Interviewer: What is the target?

Designer: The arginine repressor from Bacilli, a regulator of arginine metabolism genes. The site is largely a patch of strands, with neighbouring loops and a helix.

Interviewer: The target sequence is: MKKSERLDLIKKIVLSHDIETQHELLALLKEQGLELTQATISRDMNEIGIVKIPSGSGPYIYGLSQDSGKKITQRPLSIRSSILSISEKNQGLKQHLYLKVVPGNAMVMKRYLYTDFAERIFGVIEDDDSILLLAKTEADADYIRDEVSRWVTNKSS

The starting 65-residue minibinder is: SNERRKKREEEIIKILKFFLEDYKKLPKDDKELLFERFKFVLKKARGNKEAKELFKEMMKLKKKQ

Here is the predicted structure of the unmutated complex.
């Protein structure tokens, strides 16, 4: 099976099922006759842009980023909802932004932040559920904070 | 790969050095927050010898206050 055909099948399954774990995804793919290693499925999911999104009152499930390559402000609300909180501006740590994100989504969110703000970023360190972003200057940090803060505020309803 | 890991660790070291210089200049409350952020970054470079030396230097600075 060609790589493109494999990725298309993964997309179709994610769009048609409420999938909570990588193990569940592998099981569904096996039912379609496709057995993948965890390393392969992890790379494929990252390439497709699969993220975890809330499922209303249920658990987080896999979904697609439909706006891959677009600015964060042009992406669906479900992608922007991955940012759970942003640190308040600190008088001494003026270049720091500390973000909490939906567990498992930090790497994808890091990529989106670089897409929008690369020239303003000194460095980014991520964990599973958090991102530490260091801007090049105080002004760069203020700009990024202003942009990102609107996403956290808007999802509160 | 070893090159991706080395490049990533170099970025982490760059950030740790930046924090160490800022720590020297900060008021006490901001130093505590910076130390929390330093530890967050440090755990991404476990086993790196230069990161361990930067941690020792940070602990010396923390003892002065």
């Amino acid at each position: 099976m060609k790589k493109s055909e494999r990725l298309d099948l993964i997309k179709k399954i994610v769009l048609s099922h409420d999938i909570e774990t990588q193990h569940e995804l592998l099981a569904l793919l096996k039912e379609q006759g496709l057995e993948l290693t965890q390393a392969t499925i992890s790379r494929d999911m990252n390439e497709i842009g699969i993220v975890k999104i809330p499922s209303g009152s249920g658990p987080y499930i896999y979904g697609l980023s439909q706006d891959s390559g677009k600015k964060i402000t042009q992406r669906p609300l479900s992608i922007r909802s991955s940012i759970l909180s942003i640190s308040e501006k600190n008088q001494g740590l003026k270049q720091h932004l500390y973000l909490k994100v939906v567990p498992g989504n930090a790497m994808v969110m890091k990529r989106y932040l670089y897409t929008d703000f690369a020239e303003r970023i000194f460095g980014v360190i991520e964990d599973d559920d958090s991102i530490l972003l260091l801007a090049k200057t105080e002004a760069d940090a203020d700009y990024i904070r202003d942009e990102v803060s609107r996403w956290v505020t808007n999802k509160s309803s | 790969s070893n090159e991706r890991r080395k490049k990533r660790e170099e970025e982490i070291i760059k950030i740790l050095k930046f924090f160490l210089e800022d720590y020297k200049k900060l008021p006490k409350d901001d130093k505590e927050l910076l130390f929390e952020r330093f530890k967050f970054v440090l755990k991404k470079a476990r086993g790196n010898k230069e990161a361990k030396e930067l941690f020792k230097e940070m602990m010396k600075l923390k003892k002065k206050q």

How do they meet?

Designer: Two binder helices lie across the target's L93, F122, I125, L132 and L134. All structures and binding outcomes here are predictions, not measurements. Every swap is in the binder, and residues numbered 90 or above are the target's. Each variant is compared with the parent sequence, the best design so far.

Interviewer: Is the L33Y, K43Q variant predicted to bind more strongly?

Designer: No, it appears to bind far more weakly. Tyrosine rests on L93 as leucine does, but glutamine loses K43's salt bridge to D127. Binder R37 and F40 also shed contacts. Either swap could be responsible.

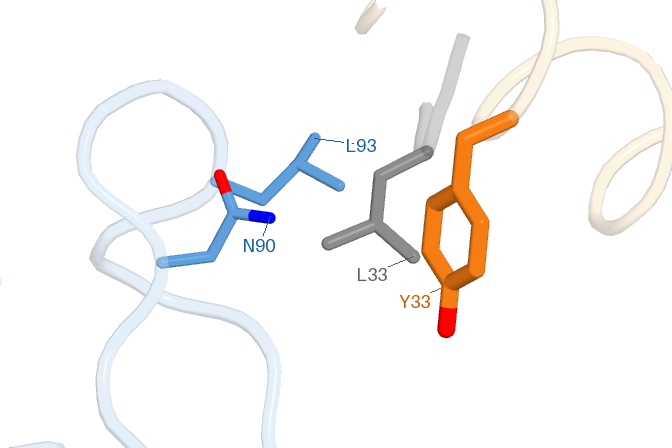
L33Y near target N90 and L93, with the old side chain gray, the new one orange and target residues blue. In every panel, a dashed line is a polar contact in that particular model; only those that persist from model to model count as bonds in the text.

Interviewer: Which way does I12V move binding?

Designer: Upward, in the prediction, so it enters the parent sequence. Both side chains only graze I125, while binder F18 gains contact with L134. The smaller valine may let the first helix settle better.

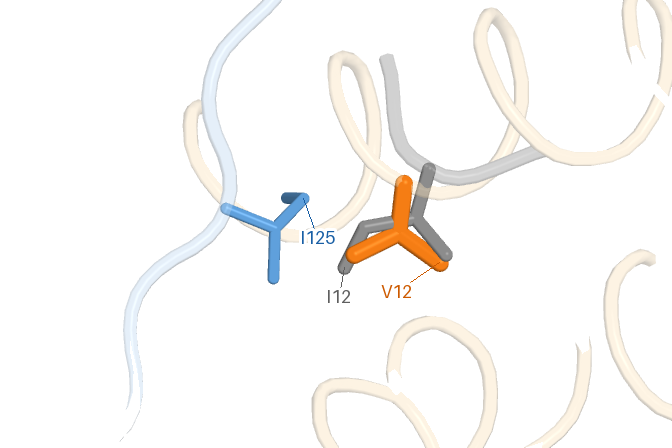
I12V beside target I125.

Interviewer: Good or bad for binding: I15T with V41L?

Designer: Very bad, by prediction. I15 lies against G123, I125 and L134, whereas threonine keeps only I125. L41 still touches I125. A hydroxyl may suit this greasy patch poorly, or the larger leucine may crowd it.

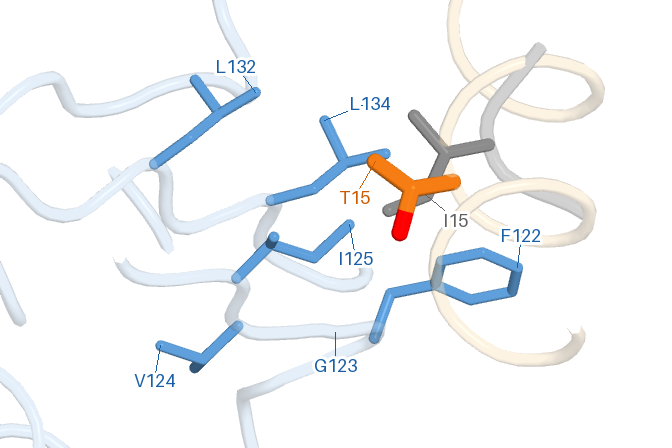
I15T with target G123, I125 and L134.

Interviewer: Should E11H with K43N keep, gain or lose binding?

Designer: It is expected to lose binding. Histidine retains E11's hydrogen bond to the V124 backbone and touches G123, but gives up the K110 salt bridge and Y114 hydrogen bond. Asparagine drops the bridge to D127. Either missing charge could matter.

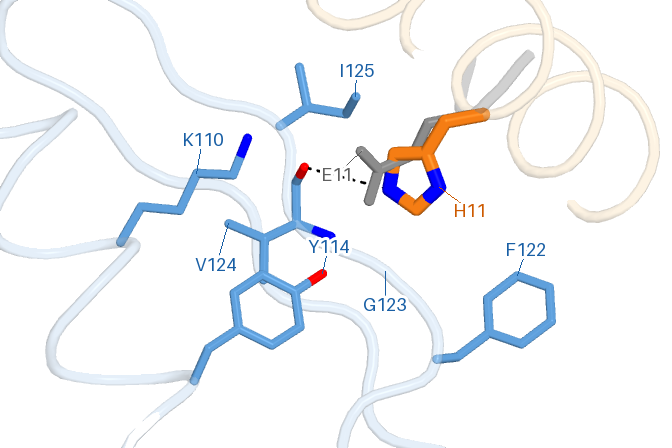
E11H with target K110, Y114 and V124.

Interviewer: How does the D30Y, F40I, K44G variant compare with the parent sequence?

Designer: Its predicted affinity falls far short. Tyrosine replaces D30's hydrogen bonds to N90 and G92 with simple packing. F40 spans Y98, I125, D127, S130 and L132, while isoleucine merely brushes Y98. Glycine loses K44's hold on I125, E126 and D127, and may loosen the helix. The blame cannot be divided.

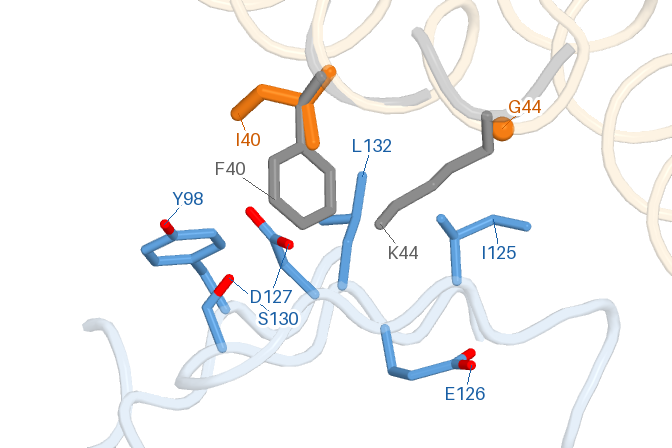
F40I and K44G with target Y98, I125, D127 and L132.

Interviewer: Is D22E with L26I harmful or helpful?

Designer: Helpful, as modelled, and both are carried forward. D22 has no lasting contact, and glutamate just reaches G92. In the binder's loop, isoleucine keeps G92 but releases L93, which binder F19 picks up. These small shifts don't clearly explain the gain.

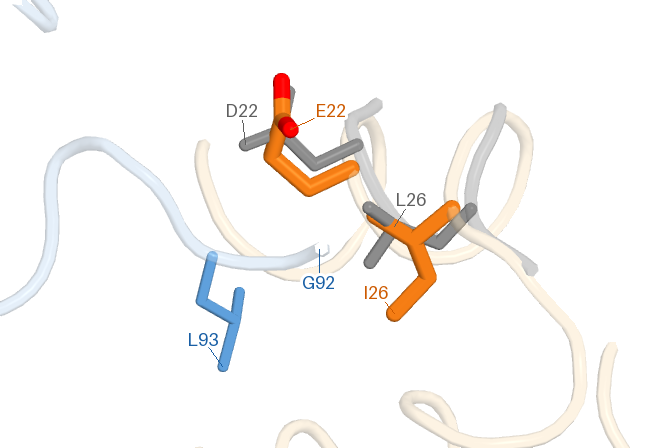
L26I and D22E near target G92 and L93.

Interviewer: Is K44Y predicted to bind more strongly?

Designer: No, it appears comparable, so the parent sequence stands. Tyrosine stays against I125 without lysine's salt bridge to D127, suggesting that this bridge is dispensable.

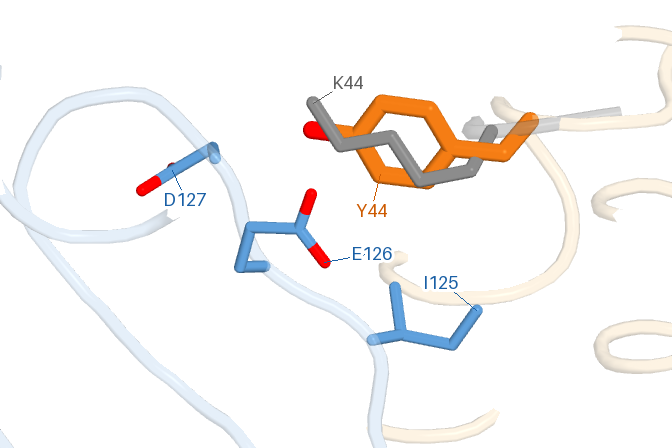
K44Y with target I125, E126 and D127.

Interviewer: In which direction does K14D shift binding?

Designer: Downward, the prediction says. Lysine lies against F122 and hydrogen-bonds to its backbone. Aspartate still touches F122, but is short and cannot donate that bond, which probably explains the decline.

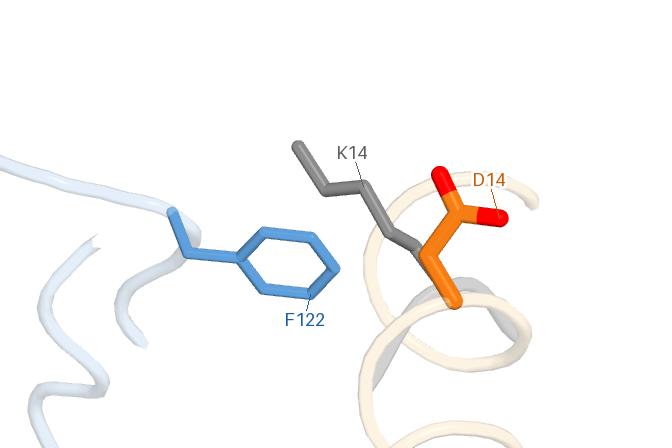
K14D beside target F122.

Interviewer: E11D with L34R: good or bad?

Designer: Computed to be very bad. Aspartate keeps E11's charge but loses the hydrogen bonds to Y114 and V124, so reach may matter. Arginine keeps L34's contact with L93 and bonds to the G92 backbone, while binder I26 and D30 lose G92. Both swaps are suspects.

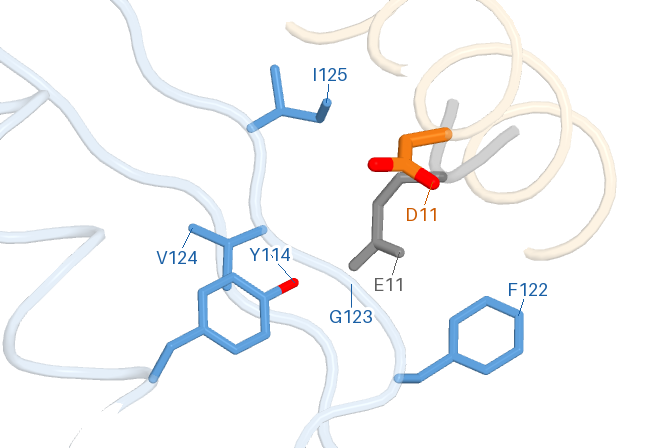
E11D with target Y114, V124 and I125.

Interviewer: Does R37H keep, gain or lose binding?

Designer: It is predicted to keep it, and the parent sequence stays. Like arginine, histidine hydrogen-bonds to H96 and rests on H96 and L132, though it misses Y98. That bond may matter more than a full positive charge.

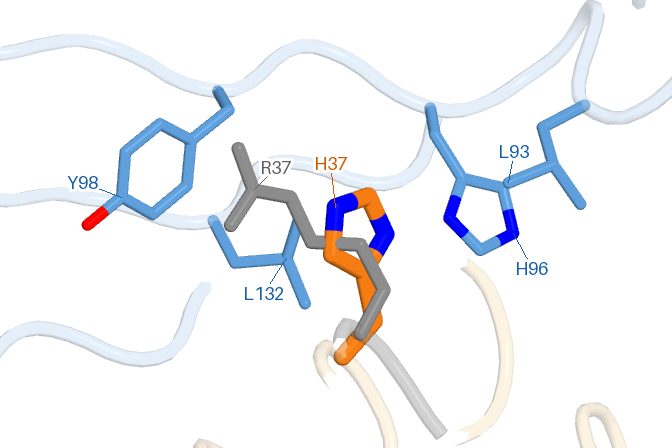
R37H with target H96, Y98 and L132.

Interviewer: How does D30N with R37I measure up?

Designer: Far below the parent sequence in predicted affinity. Isoleucine touches H96 and L132, but loses Y98 and cannot hydrogen-bond to H96. Asparagine keeps the bond to N90 but loses the one to the G92 backbone. Either missing bond could contribute.

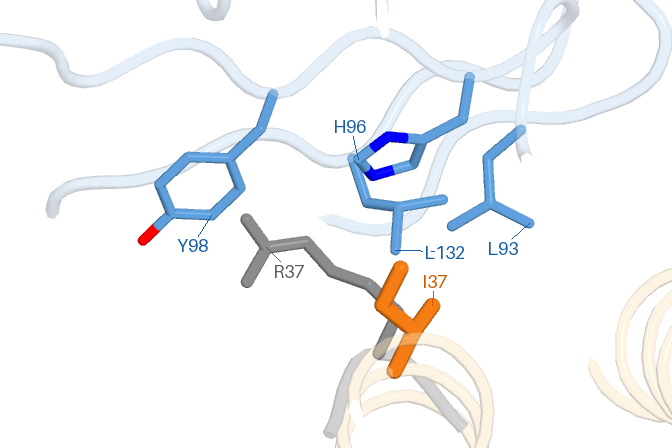
R37I with target H96, Y98 and L132.

Interviewer: Does E11S with I26N help or harm the complex?

Designer: It is modelled as harmful. Serine loses E11's contacts with Y114, V124 and I125, while asparagine trades packing on G92 for a bond to its backbone. This again points toward glutamate at 11, though that position is never changed alone.

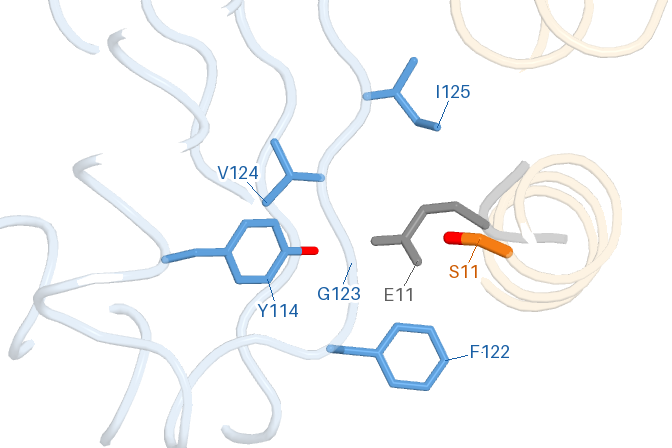
E11S with target Y114, V124 and I125.

Interviewer: Is the I15V, V41A, K44Q variant expected to bind more strongly?

Designer: Yes, it appears to, and it becomes the parent sequence. V15 gives up G123 but keeps I125 and L134, the latter a contact threonine loses. A41 sits against I125, which V41 only skims in the outgoing parent. Q44 keeps I125 without the D127 bridge. Binder E11 regains its K110 salt bridge, and F40 adds E126. Smaller side chains may allow a closer fit, but no single swap can claim the credit.

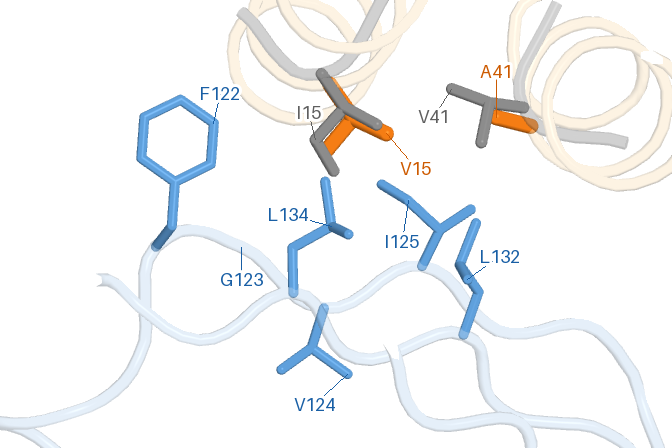
I15V and V41A with target I125, L132 and L134.

Interviewer: Which way does binding go with A41R?

Designer: Steeply downward in the prediction, which finds no reliable bound arrangement, so arginine's contacts are unknown. Alanine fits against I125, and a long, charged side chain probably lacks room there.

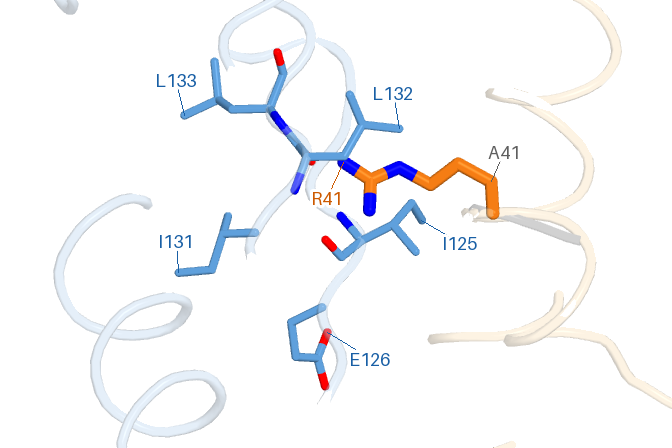
A41R laid onto the earlier design's pose, near target I125, E126 and L132.

Interviewer: Good or bad: K14W with F19W?

Designer: Very bad, as computed. W14 touches F122 but loses the backbone hydrogen bond, as aspartate does. W19 keeps L93, L132 and L134 and adds H96, while binder A41 leaves I125. The lost bond or the extra bulk could be the cause.

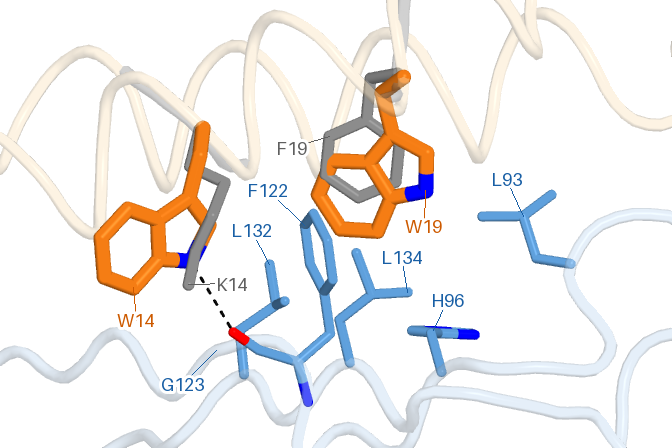
F19W and K14W with target L93, H96, F122 and L134.

Interviewer: Would K14R with D30S keep, gain or lose binding?

Designer: Keep it, according to the prediction, leaving the parent sequence unchanged. Arginine reproduces lysine's packing and backbone bond at F122. Serine preserves both of aspartate's hydrogen bonds, to N90 and G92, suggesting that they count for more than its charge.

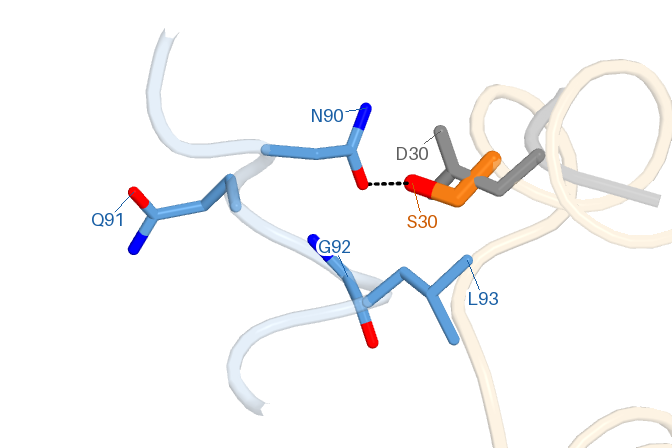
D30S with target N90 and G92.

Interviewer: Which design is best overall?

Designer: The one carrying I12V, I15V, D22E, L26I, V41A and K44Q. It is predicted to bind far better than the start, with a confidently modelled interface.

Its sequence is: SNERRKKREEEVIKVLKFFLEEYKKIPKDDKELLFERFKFALKQARGNKEAKELFKEMMKLKKKQ

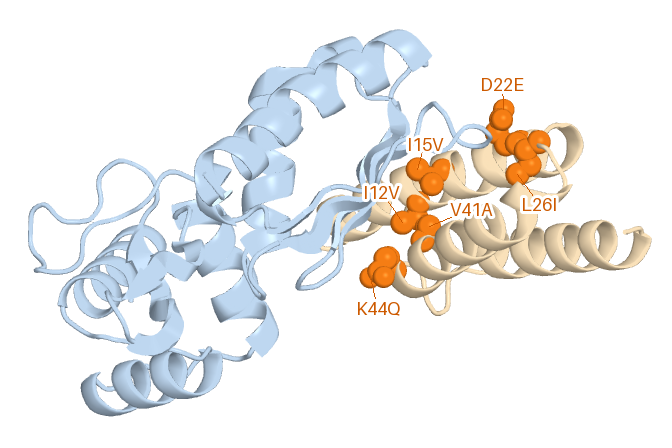
The final complex, with the target pale blue, the binder pale orange and side chains that differ from the start as orange spheres.

Interviewer: What does this target want from a binder?

Designer: The predictions favor compact, nonpolar side chains around the target's I125: valine at binder positions 12 and 15, and alanine at 41. Phenylalanines at 18, 19 and 40 cover the hydrophobic strands, and leucines at 33 and 34 meet L93.

Around that core, they favor well-placed hydrogen bonds: glutamate at 11 for K110, Y114 and V124, lysine or arginine at 14 for the F122 backbone, aspartate or serine at 30 for N90 and G92, and arginine or histidine at 37 for H96. Position 44 needs no charge, though lysine at 43 may be worth keeping.

They argue most directly against arginine at 41 and aspartate at 14. More tentatively, since these swaps come in combinations, they discourage replacing E11, putting threonine at 15, enlarging F19, shrinking F40 or removing the hydrogen bond at 37.